The binder covered a broad surface of a PemK/MazF family toxin from a type II toxin-antitoxin system of Rhodobacterales, spanning strands, loops and short helical segments that mixed charged and nonpolar side chains. The starting design was a 64-residue minibinder. Every structure and binding outcome described here was computed, and none was measured.

Target sequence: MALKYHPKQGTLVLVHFDRAFKQPEMVKSRPCIVISKRIKQRPNLVTVVPLSTTPPDPVMPYHCEIEIDLDLPPRWRAKTCWVKGDMIYSLSFERVNLFNLGRGEDGRRRYQTSTISQDSFDKVQNCVRAALDL

Starting binder sequence: DPFRPLGLTPRDRREAERLVNNGALLSEIRRVARRGLRRNPSVTEDDVDDAIEDAIEASADDWQ

Predicted structure:
């Protein structure tokens, strides 16, 4: 489901990218972590960094490996993944979906809205700071 | 074919597929997919949402 509200920091989202993006950028759908807080004056905008299951080579200060202890659809399930803190994207909600967890017993669609751990999110923020020399 | 349950015309189905493959905004994809609601009384908004989400997932490569 496309975003209707700004998710909490540390929410996992699926980003659907325009064909204009080229490798090593995200080029299709890619799991990302929300790093922004809501800005009242900037509606329908969210900032994310992408995840990868492939270790970077070399590993740089703007990379980190985090544990994903959240229920995800099978194709994106992983215990750990790498954050690319240098790849910072400010995106319209129109490009961003919550992960669909199927239907619950009441027949309603369930979406993953839980966040990664605070320890993992601190690592993500540190990777972004390293990328931007802050 | 993620859009098959919507009963779109062949032209609309191809347009929805092109929009997904081109990374169009979700609202643009939805506008085309929602044409199934007008053509087929048994198609619901949930069916439209399922088709779009399935199409987005099908367009993705395995993440590596």
């Amino acid at each position: 489901m496309a975003l209707k509200y700004h998710p909490k920091q540390g929410t996992l989202v699926l980003v659907h990218f325009d064909r204009a993006f080229k490798q090593p950028e995200m080029v299709k759908s890619r799991p990302c972590i929300v790093i922004s807080k809501r800005i009242k004056q900037r509606p329908n905008l969210v900032t994310v960094v992408p995840l990868s299951t492939t270790p970077p080579d070399p590993v740089m200060p703007y990379h980190c490996e985090i544990e994903i202890d959240l229920d995800l659809p099978p194709r994106w399930r992983a215990k750990t993944c790498w954050v690319k803190g240098d790849m910072i994207y400010s995106l319209s909600f129109e490009r961003v979906n919550l992960f669909n967890l199927g239907r619950g017993e009441d027949g309603r669609r369930r979406y993953q809205t839980s966040t990664i751990s605070q320890d993992s999110f601190d690592k993500v923020q540190n990777c972004v700071r390293a990328a931007l020399d802050l | 074919d993620p859009f098959r349950p919507l009963g779109l015309t062949p032209r609309d189905r191809r347009e929805a597929e092109r929009l997904v493959n081109n990374g169009a905004l979700l609202s643009e994809i939805r506008r085309v997919a929602r044409r199934g609601l007008r053509r087929n009384p048994s198609v619901t908004e949930d069916d439209v949402d399922d088709a779009i989400e399935d199409a987005i997932e099908a367009s993705a490569d395995d993440w590596q």

In the starting model, binder residues 25 to 27 lay against the target's Glu94 and Arg95. Acidic residues of the binder's third helix faced target Arg103, Arg109 and Asn100, and the binder's tail placed Trp63 among target residues including Pro31, Leu51 and Trp76. Each new design was made from, and compared with, the best design so far.

## Design 1: positions 25 and 58

Following mutation of leucine 25 to isoleucine and alanine 58 to leucine, the complex showed impaired predicted binding. Binder Leu25 had rested on target Glu94 and Arg95, while Ala58 only grazed target Arg75. No reliable pose emerged, and the effects of altered branching and added bulk could not be separated.

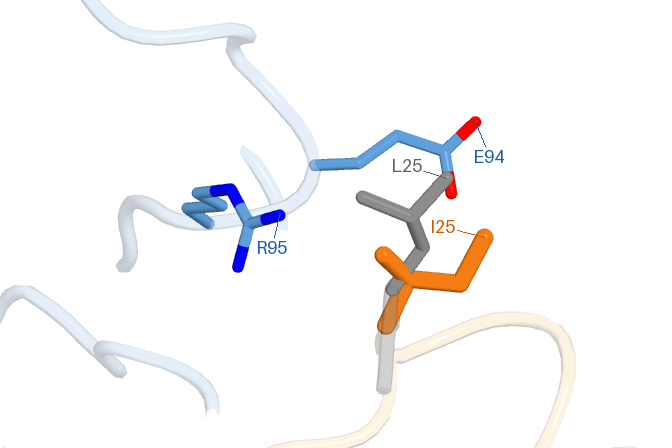
Leucine 25 to isoleucine near target Glu94 and Arg95, with the old side chain gray, the new one orange and target residues blue. Here and below, any dashes link polar atoms that lie close in one sampled model; the text follows the consensus of the predictions, so the two can differ.

## Design 2: positions 23 and 57

Mutating glycine 23 to lysine and glutamate 57 to arginine sent predicted binding sharply down. Binder Gly23 had skimmed target residues 16 to 18 and Arg95; Glu57 had packed on target Trp76, with a backbone hydrogen bond to Arg75. Both mutations put positive charge near target arginines, a possible liability, but the model was too uncertain to show new contacts.

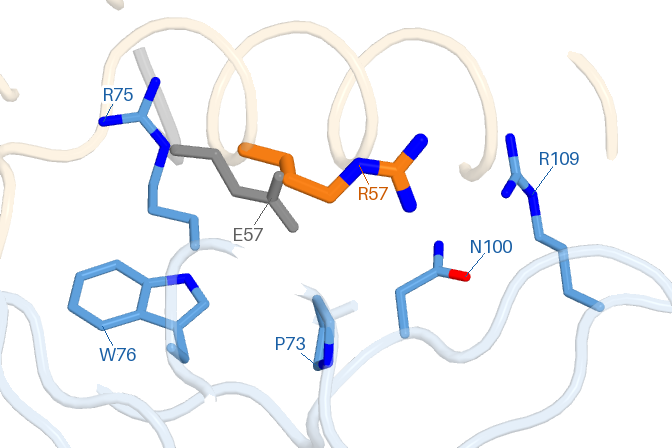
Glutamate 57 to arginine, with target Pro73, Arg75 and Trp76.

## Design 3: position 24

With alanine 24 changed to leucine, the binder was predicted to bind more weakly. This loop residue had only brushed target His16. The mutant had no dependable pose, suggesting that a lightly engaged position need not have room for a larger side chain.

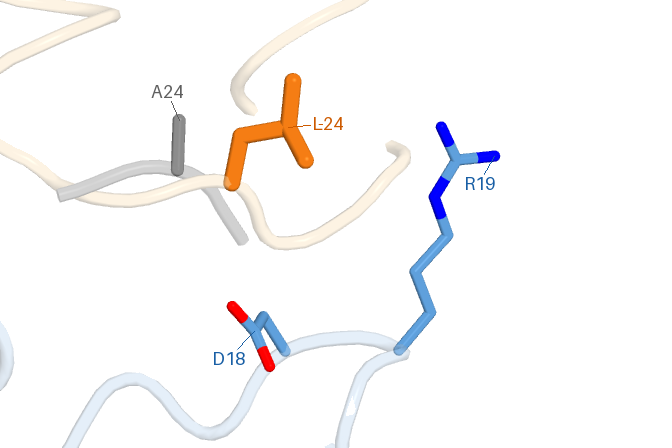
Alanine 24 to leucine, with target Asp18 and Arg19.

## Design 4: position 57

Following mutation of glutamate 57 to tryptophan, modelled binding was impaired. An aromatic ring might in principle stack on target Trp76 or Arg75, but the binder could no longer be placed with confidence. Tryptophan may have been too bulky for this part of the third helix.

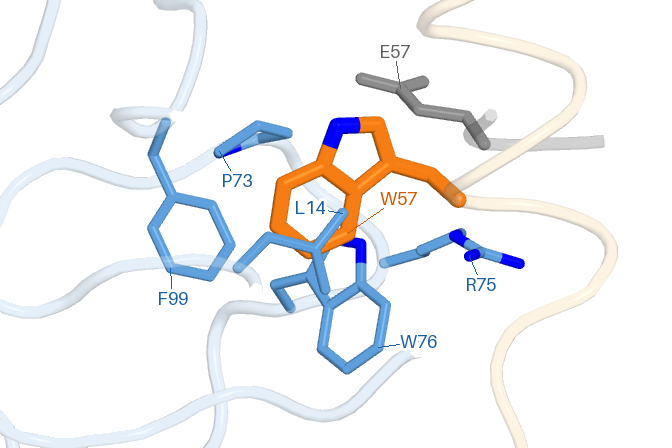
Glutamate 57 to tryptophan, with target Pro73, Arg75 and Trp76.

## Design 5: positions 57 and 62

Changing glutamate 57 to aspartate and aspartate 62 to glutamate lowered predicted binding. Binder Glu57 had engaged target Arg75 and Trp76, whereas Asp62 in the tail hardly reached Arg75. The pose became uncertain although both charges were retained, so conserving charge was apparently not enough.

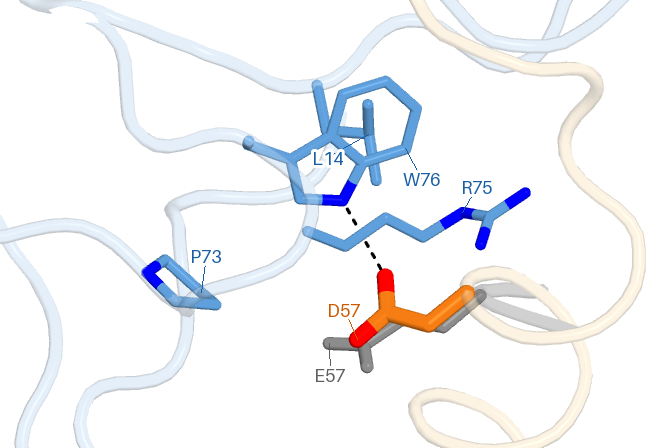
Glutamate 57 to aspartate, with target Arg75 and Trp76.

## Design 6: position 29

After mutation of isoleucine 29 to valine, the binder was expected to bind more weakly. Ile29, in its second helix, had made only glancing contact with target His16. That contact did not explain why so small a change left no trustworthy pose.

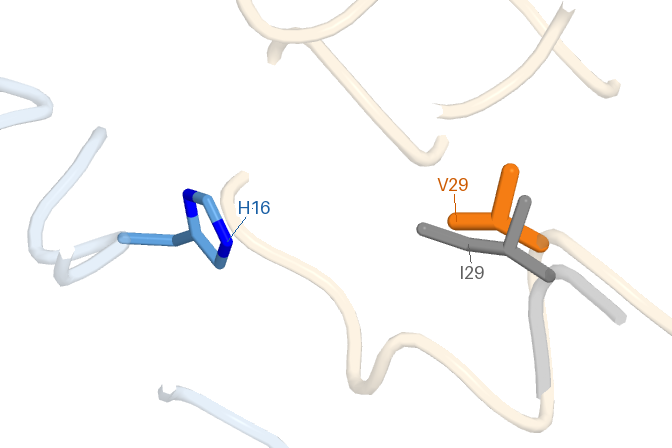
Isoleucine 29 to valine, with target His16.

## Design 7: position 27

Following mutation of serine 27 to glutamate, the complex showed severely impaired predicted binding. Binder Ser27 had hydrogen-bonded to target Glu94 through both side chain and backbone. No reliable pose remained, plausibly because a hydroxyl donor had given way to a carboxylate that repelled Glu94.

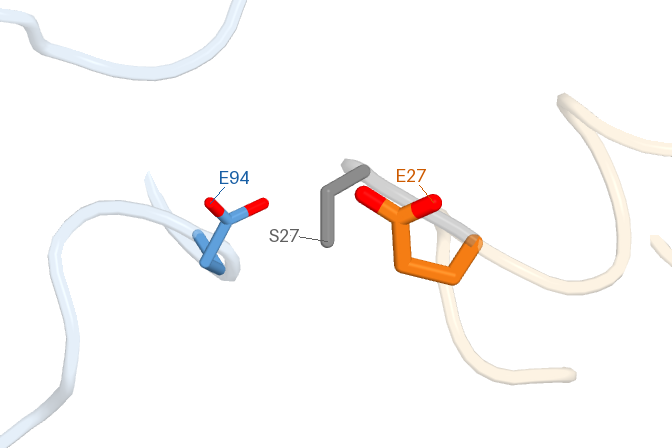
Serine 27 to glutamate, with target Glu94.

## Design 8: position 53

Mutating glutamate 53 to phenylalanine raised predicted binding. In the third helix, Glu53 had hydrogen-bonded to target Asn100, Tyr111 and the backbone of Met1. Phe53 instead packed against target Leu14, Asn97, Phe99 and Asn100. Binder Asp50 gained a hydrogen bond to Asn100, although it and Asp46 lost their salt bridges to target Arg103. Covering a partly nonpolar patch with an aromatic ring probably outweighed the polar losses. This became the best design so far, and Phe53 was carried forward.

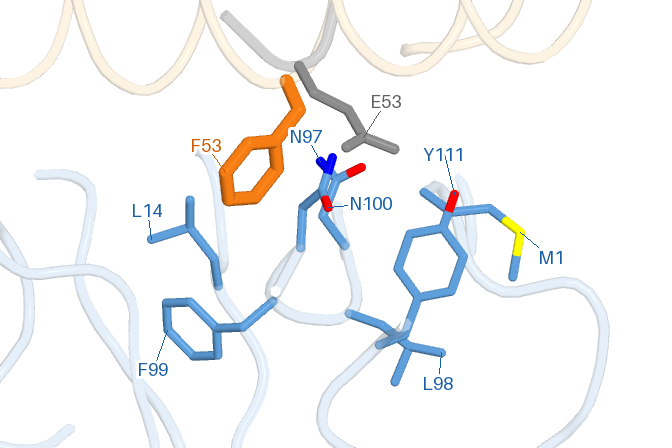
Glutamate 53 to phenylalanine, with target Leu14, Asn97, Phe99 and Asn100.

## Design 9: positions 26 and 59

With leucine 26 changed to tyrosine and serine 59 to alanine, the binder was predicted to bind far more weakly. Binder Leu26 had nestled against target Ala2, Glu94 and Arg95, with a main-chain hydrogen bond to Glu94; Ser59 scarcely met target His16 and Asp18. Crowding by tyrosine was a plausible cause, but no variant isolated it and the new pose was unresolved.

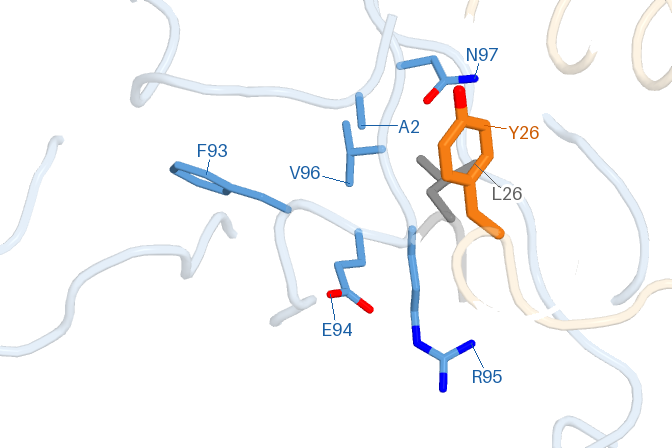
Leucine 26 to tyrosine, with target Ala2, Glu94 and Arg95.

## Design 10: positions 60 and 64

Following mutation of alanine 60 to leucine and glutamine 64 to serine, computed binding was impaired. In the tail, Leu60 kept its predecessor's contacts with target Arg75 and Trp76 and added packing on Ser29. Ser64 lost the backbone hydrogen bond to target Arg30 but gained one to Thr54. The pose shifted and binder Leu25 left target Glu94 and Arg95, so local gains may have been paid for elsewhere.

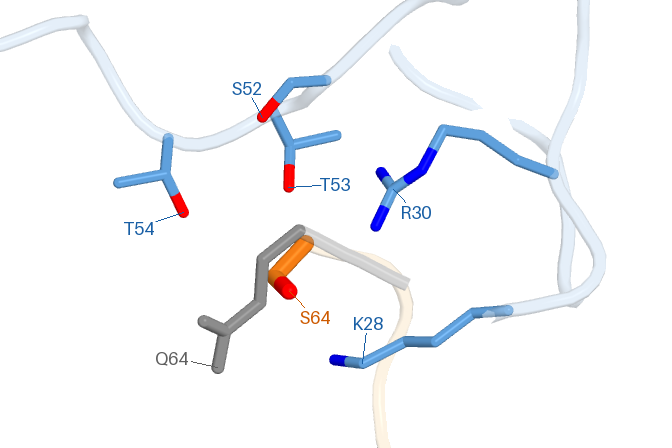
Glutamine 64 to serine, with target Arg30, Ser52, Thr53 and Thr54.

## Design 11: positions 24, 25 and 53

Changing alanine 24 to proline, leucine 25 to methionine and phenylalanine 53 to tryptophan brought predicted binding down. Binder Pro24 now packed on target His16 and Asp18, Met25 exchanged target Glu94 for Arg19, and Trp53 extended the phenylalanine's reach to target Pro73 and Trp76. Binder Glu57, however, lost a hydrogen bond to Trp76. Wider packing did not yield a better prediction, and no single mutation could be blamed.

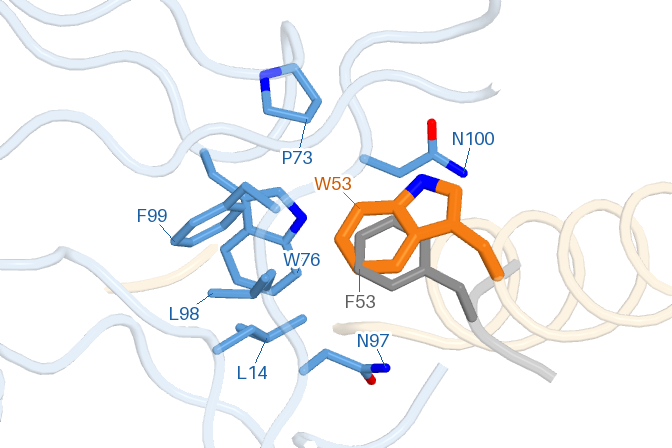
Phenylalanine 53 to tryptophan, with target Leu14, Pro73, Trp76 and Phe99.

## Design 12: positions 22 and 46

After mutation of asparagine 22 to glutamate and aspartate 46 to glycine, the binder was predicted to bind more strongly. Asn22, in its first helix, had by then only grazed target Asp18 and Arg19, whereas Glu22 formed a main-chain hydrogen bond with Arg19. Gly46 replaced the aspartate's packing on target Arg109 with a backbone hydrogen bond. Negative charge near Arg19 may also have helped, though credit could not be divided. Both mutations were retained in the new best design so far.

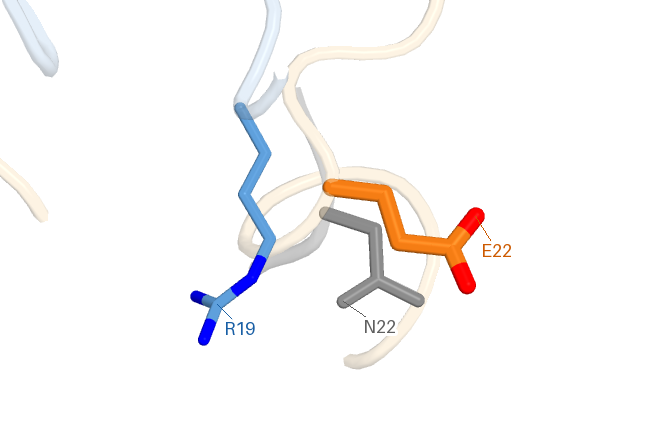
Asparagine 22 to glutamate, with target Arg19.

## Design 13: positions 27, 53 and 57

Following mutation of serine 27 to threonine, phenylalanine 53 to isoleucine and glutamate 57 to arginine, predicted binding was greatly impaired. These binder positions had engaged target Glu94, the Leu14 and Phe99 patch, and Arg75 and Trp76, respectively. No credible pose was obtained. Arg57 had also featured in design 2, consistent with repulsion by target Arg75, but it was never tested alone.

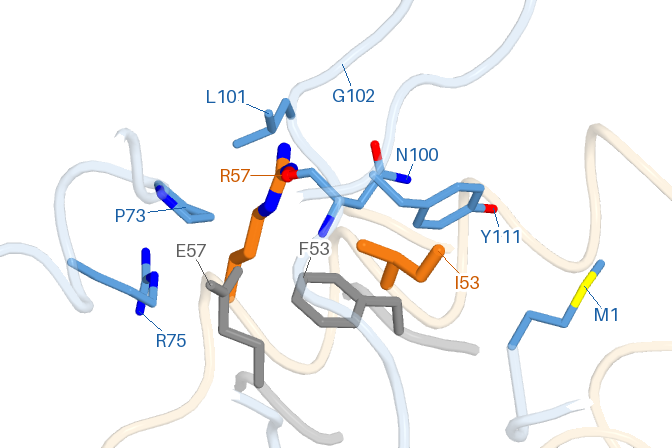
Glutamate 57 to arginine and phenylalanine 53 to isoleucine, with target Pro73, Arg75 and Asn100.

## Design 14: positions 25 and 56

Mutating leucine 25 to serine and isoleucine 56 to valine drove predicted binding steeply down. Binder Ser25 left target Glu94 and Arg95 and only brushed His16 and Asp18. Val56 still packed on target His16 but lost the isoleucine's contacts with Leu14 and Ser29. Binder residues 22 to 24 formed new bonds to target Arg19 and His16, which apparently did not compensate in this combination.

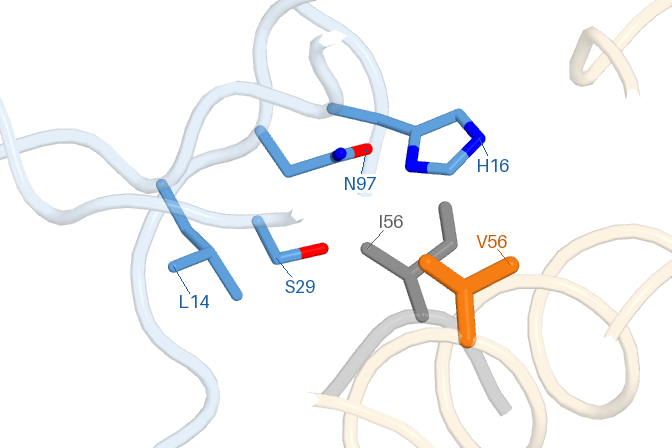
Isoleucine 56 to valine, with target Leu14, His16 and Ser29.

## Design 15: position 25

With leucine 25 changed to arginine, the binder was expected to bind much more weakly. Arg25 formed no salt bridge with target Glu94, lost the leucine's packing and hardly touched target Asp18. The binder loop rearranged toward target Arg19 and His16, where a long cation may have been unwelcome.

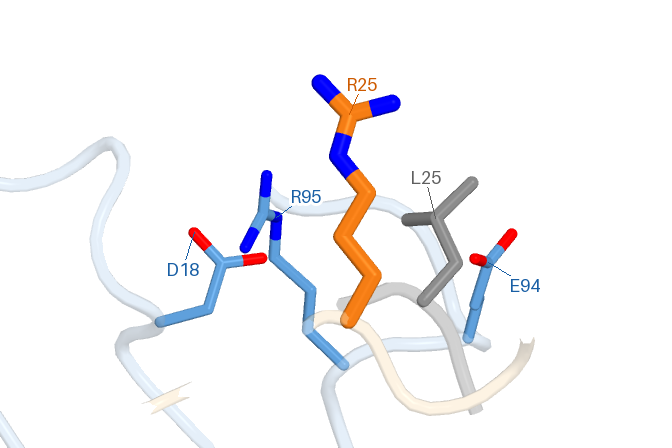
Leucine 25 to arginine, with target Asp18, Glu94 and Arg95.

## Design 16: positions 25, 27 and 56

Following mutation of leucine 25 to serine, serine 27 to arginine and isoleucine 56 to valine, the complex showed essentially unchanged predicted binding. Binder Arg27 replaced the serine's hydrogen bonds to target Glu94 with a salt bridge, while Ser25 packed on target Asp18 and Val56 on His16. Only Arg27 distinguished this design from design 14, so it offset that loss, perhaps through the charge pairing. The best design so far stood.

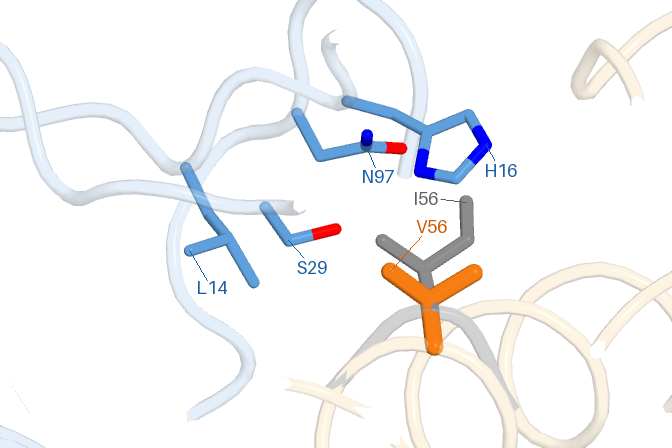
Isoleucine 56 to valine, with target Leu14, His16, Ser29 and Asn97.

## Design 17: positions 27 and 36

Changing serine 27 to arginine and glycine 36 to alanine lowered predicted binding sharply. Here binder Arg27 found no lasting partner, leaving the serine's bonds to target Glu94 unreplaced. Position 36, in the second helix, had no persistent target contact before or after. The arginine's salt bridge thus seemed to depend on the accompanying mutations.

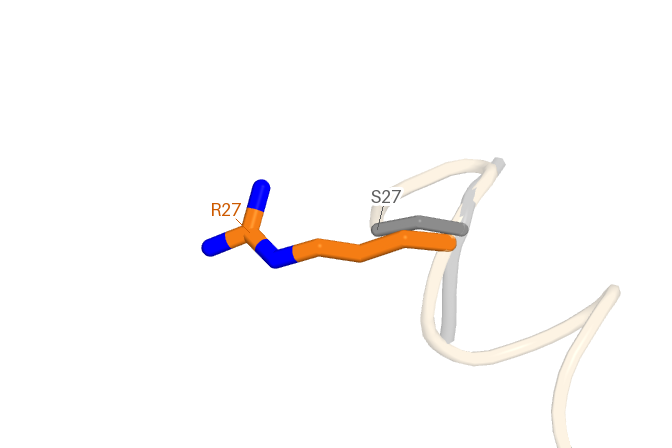
Serine 27 to arginine, with the old binder laid onto the new pose and no target residue close enough to draw.

## Design 18: positions 25, 56 and 57

After mutation of leucine 25 to serine, isoleucine 56 to valine and glutamate 57 to serine, the binder was predicted to bind more strongly. Ser57 kept the hydrogen bonds to target Arg75 and Trp76 and the packing on Trp76, but no longer packed on Arg75. Binder Ser25 lay on target Asp18, Val56 lay on His16, and Glu22 formed a salt bridge with Arg19.

Ser57 was the only difference from design 14 and therefore accounted for the reversal in this background. A small, neutral side chain may have let the helix settle against Trp76, although the contacts alone did not explain so large a swing. All three mutations passed into the best design so far.

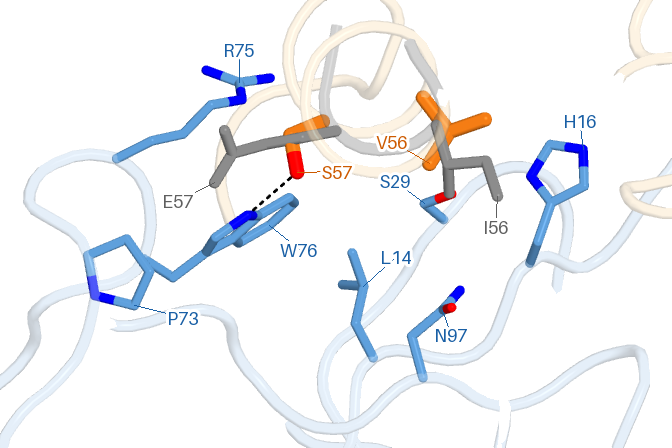
Glutamate 57 to serine and isoleucine 56 to valine, with target His16, Arg75 and Trp76.

## Design 19: positions 53, 56 and 63

Following mutation of phenylalanine 53 to tyrosine, valine 56 to serine and tryptophan 63 to valine, modelled binding was severely impaired. Binder Tyr53 gained a hydrogen bond to the backbone of target Asn100 but lost Pro73 and Phe99, and Ser56 only skimmed target His16 and Ser29. Val63 gave up the tryptophan's packing on target Pro31, Leu51, Trp76 and Cys81, along with its hydrogen bonds. Emptying that pocket was probably costly, but all three positions lost packing together.

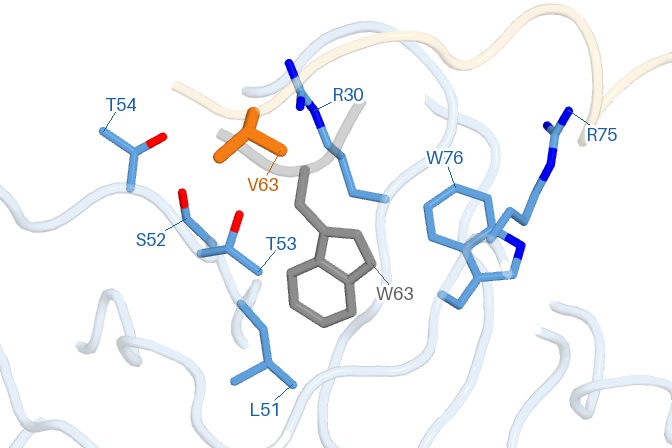
Tryptophan 63 to valine, with target Leu51, Ser52, Thr53 and Trp76.

## The final design and the target's preferences

Design 18 was the best overall, with a confidently modelled interface and predicted binding far better than at the start. It differed from the starting binder at Glu22, Ser25, Gly46, Phe53, Val56 and Ser57.

Final binder sequence: DPFRPLGLTPRDRREAERLVNEGASLSEIRRVARRGLRRNPSVTEGDVDDAIFDAVSASADDWQ

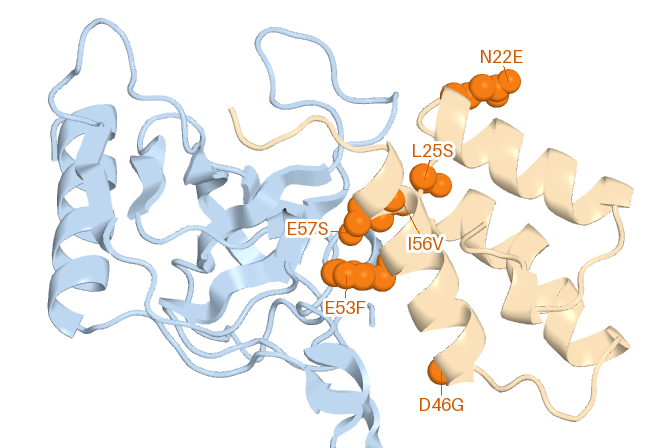
The final complex, with the target pale blue, the binder pale orange and side chains that differ from the start as orange spheres.

The predictions favored phenylalanine at binder position 53, over target Leu14 and Phe99, and designs that kept Trp63 in the pocket lined by target Pro31, Leu51, Trp76 and Cys81. Binder Leu26 and Val56 supplied aliphatic packing on target His16. Around these contacts, the preferred design placed small hydroxyl side chains at position 27, facing target Glu94, and position 57, facing Trp76. Its acidic residues met the target's basic rim: Glu22 and Glu28 paired with Arg19, Asp47 and Asp50 with Arg109, Asp61 with Lys28, and Asp62 with Arg75.

The predictions disfavored glutamate at binder position 27, arginine at 25, leucine at 24, valine at 29 and tryptophan at 57, as well as every design carrying Arg57. Ser25 and Val56 were favored only together with Ser57, and are best treated as a set with it.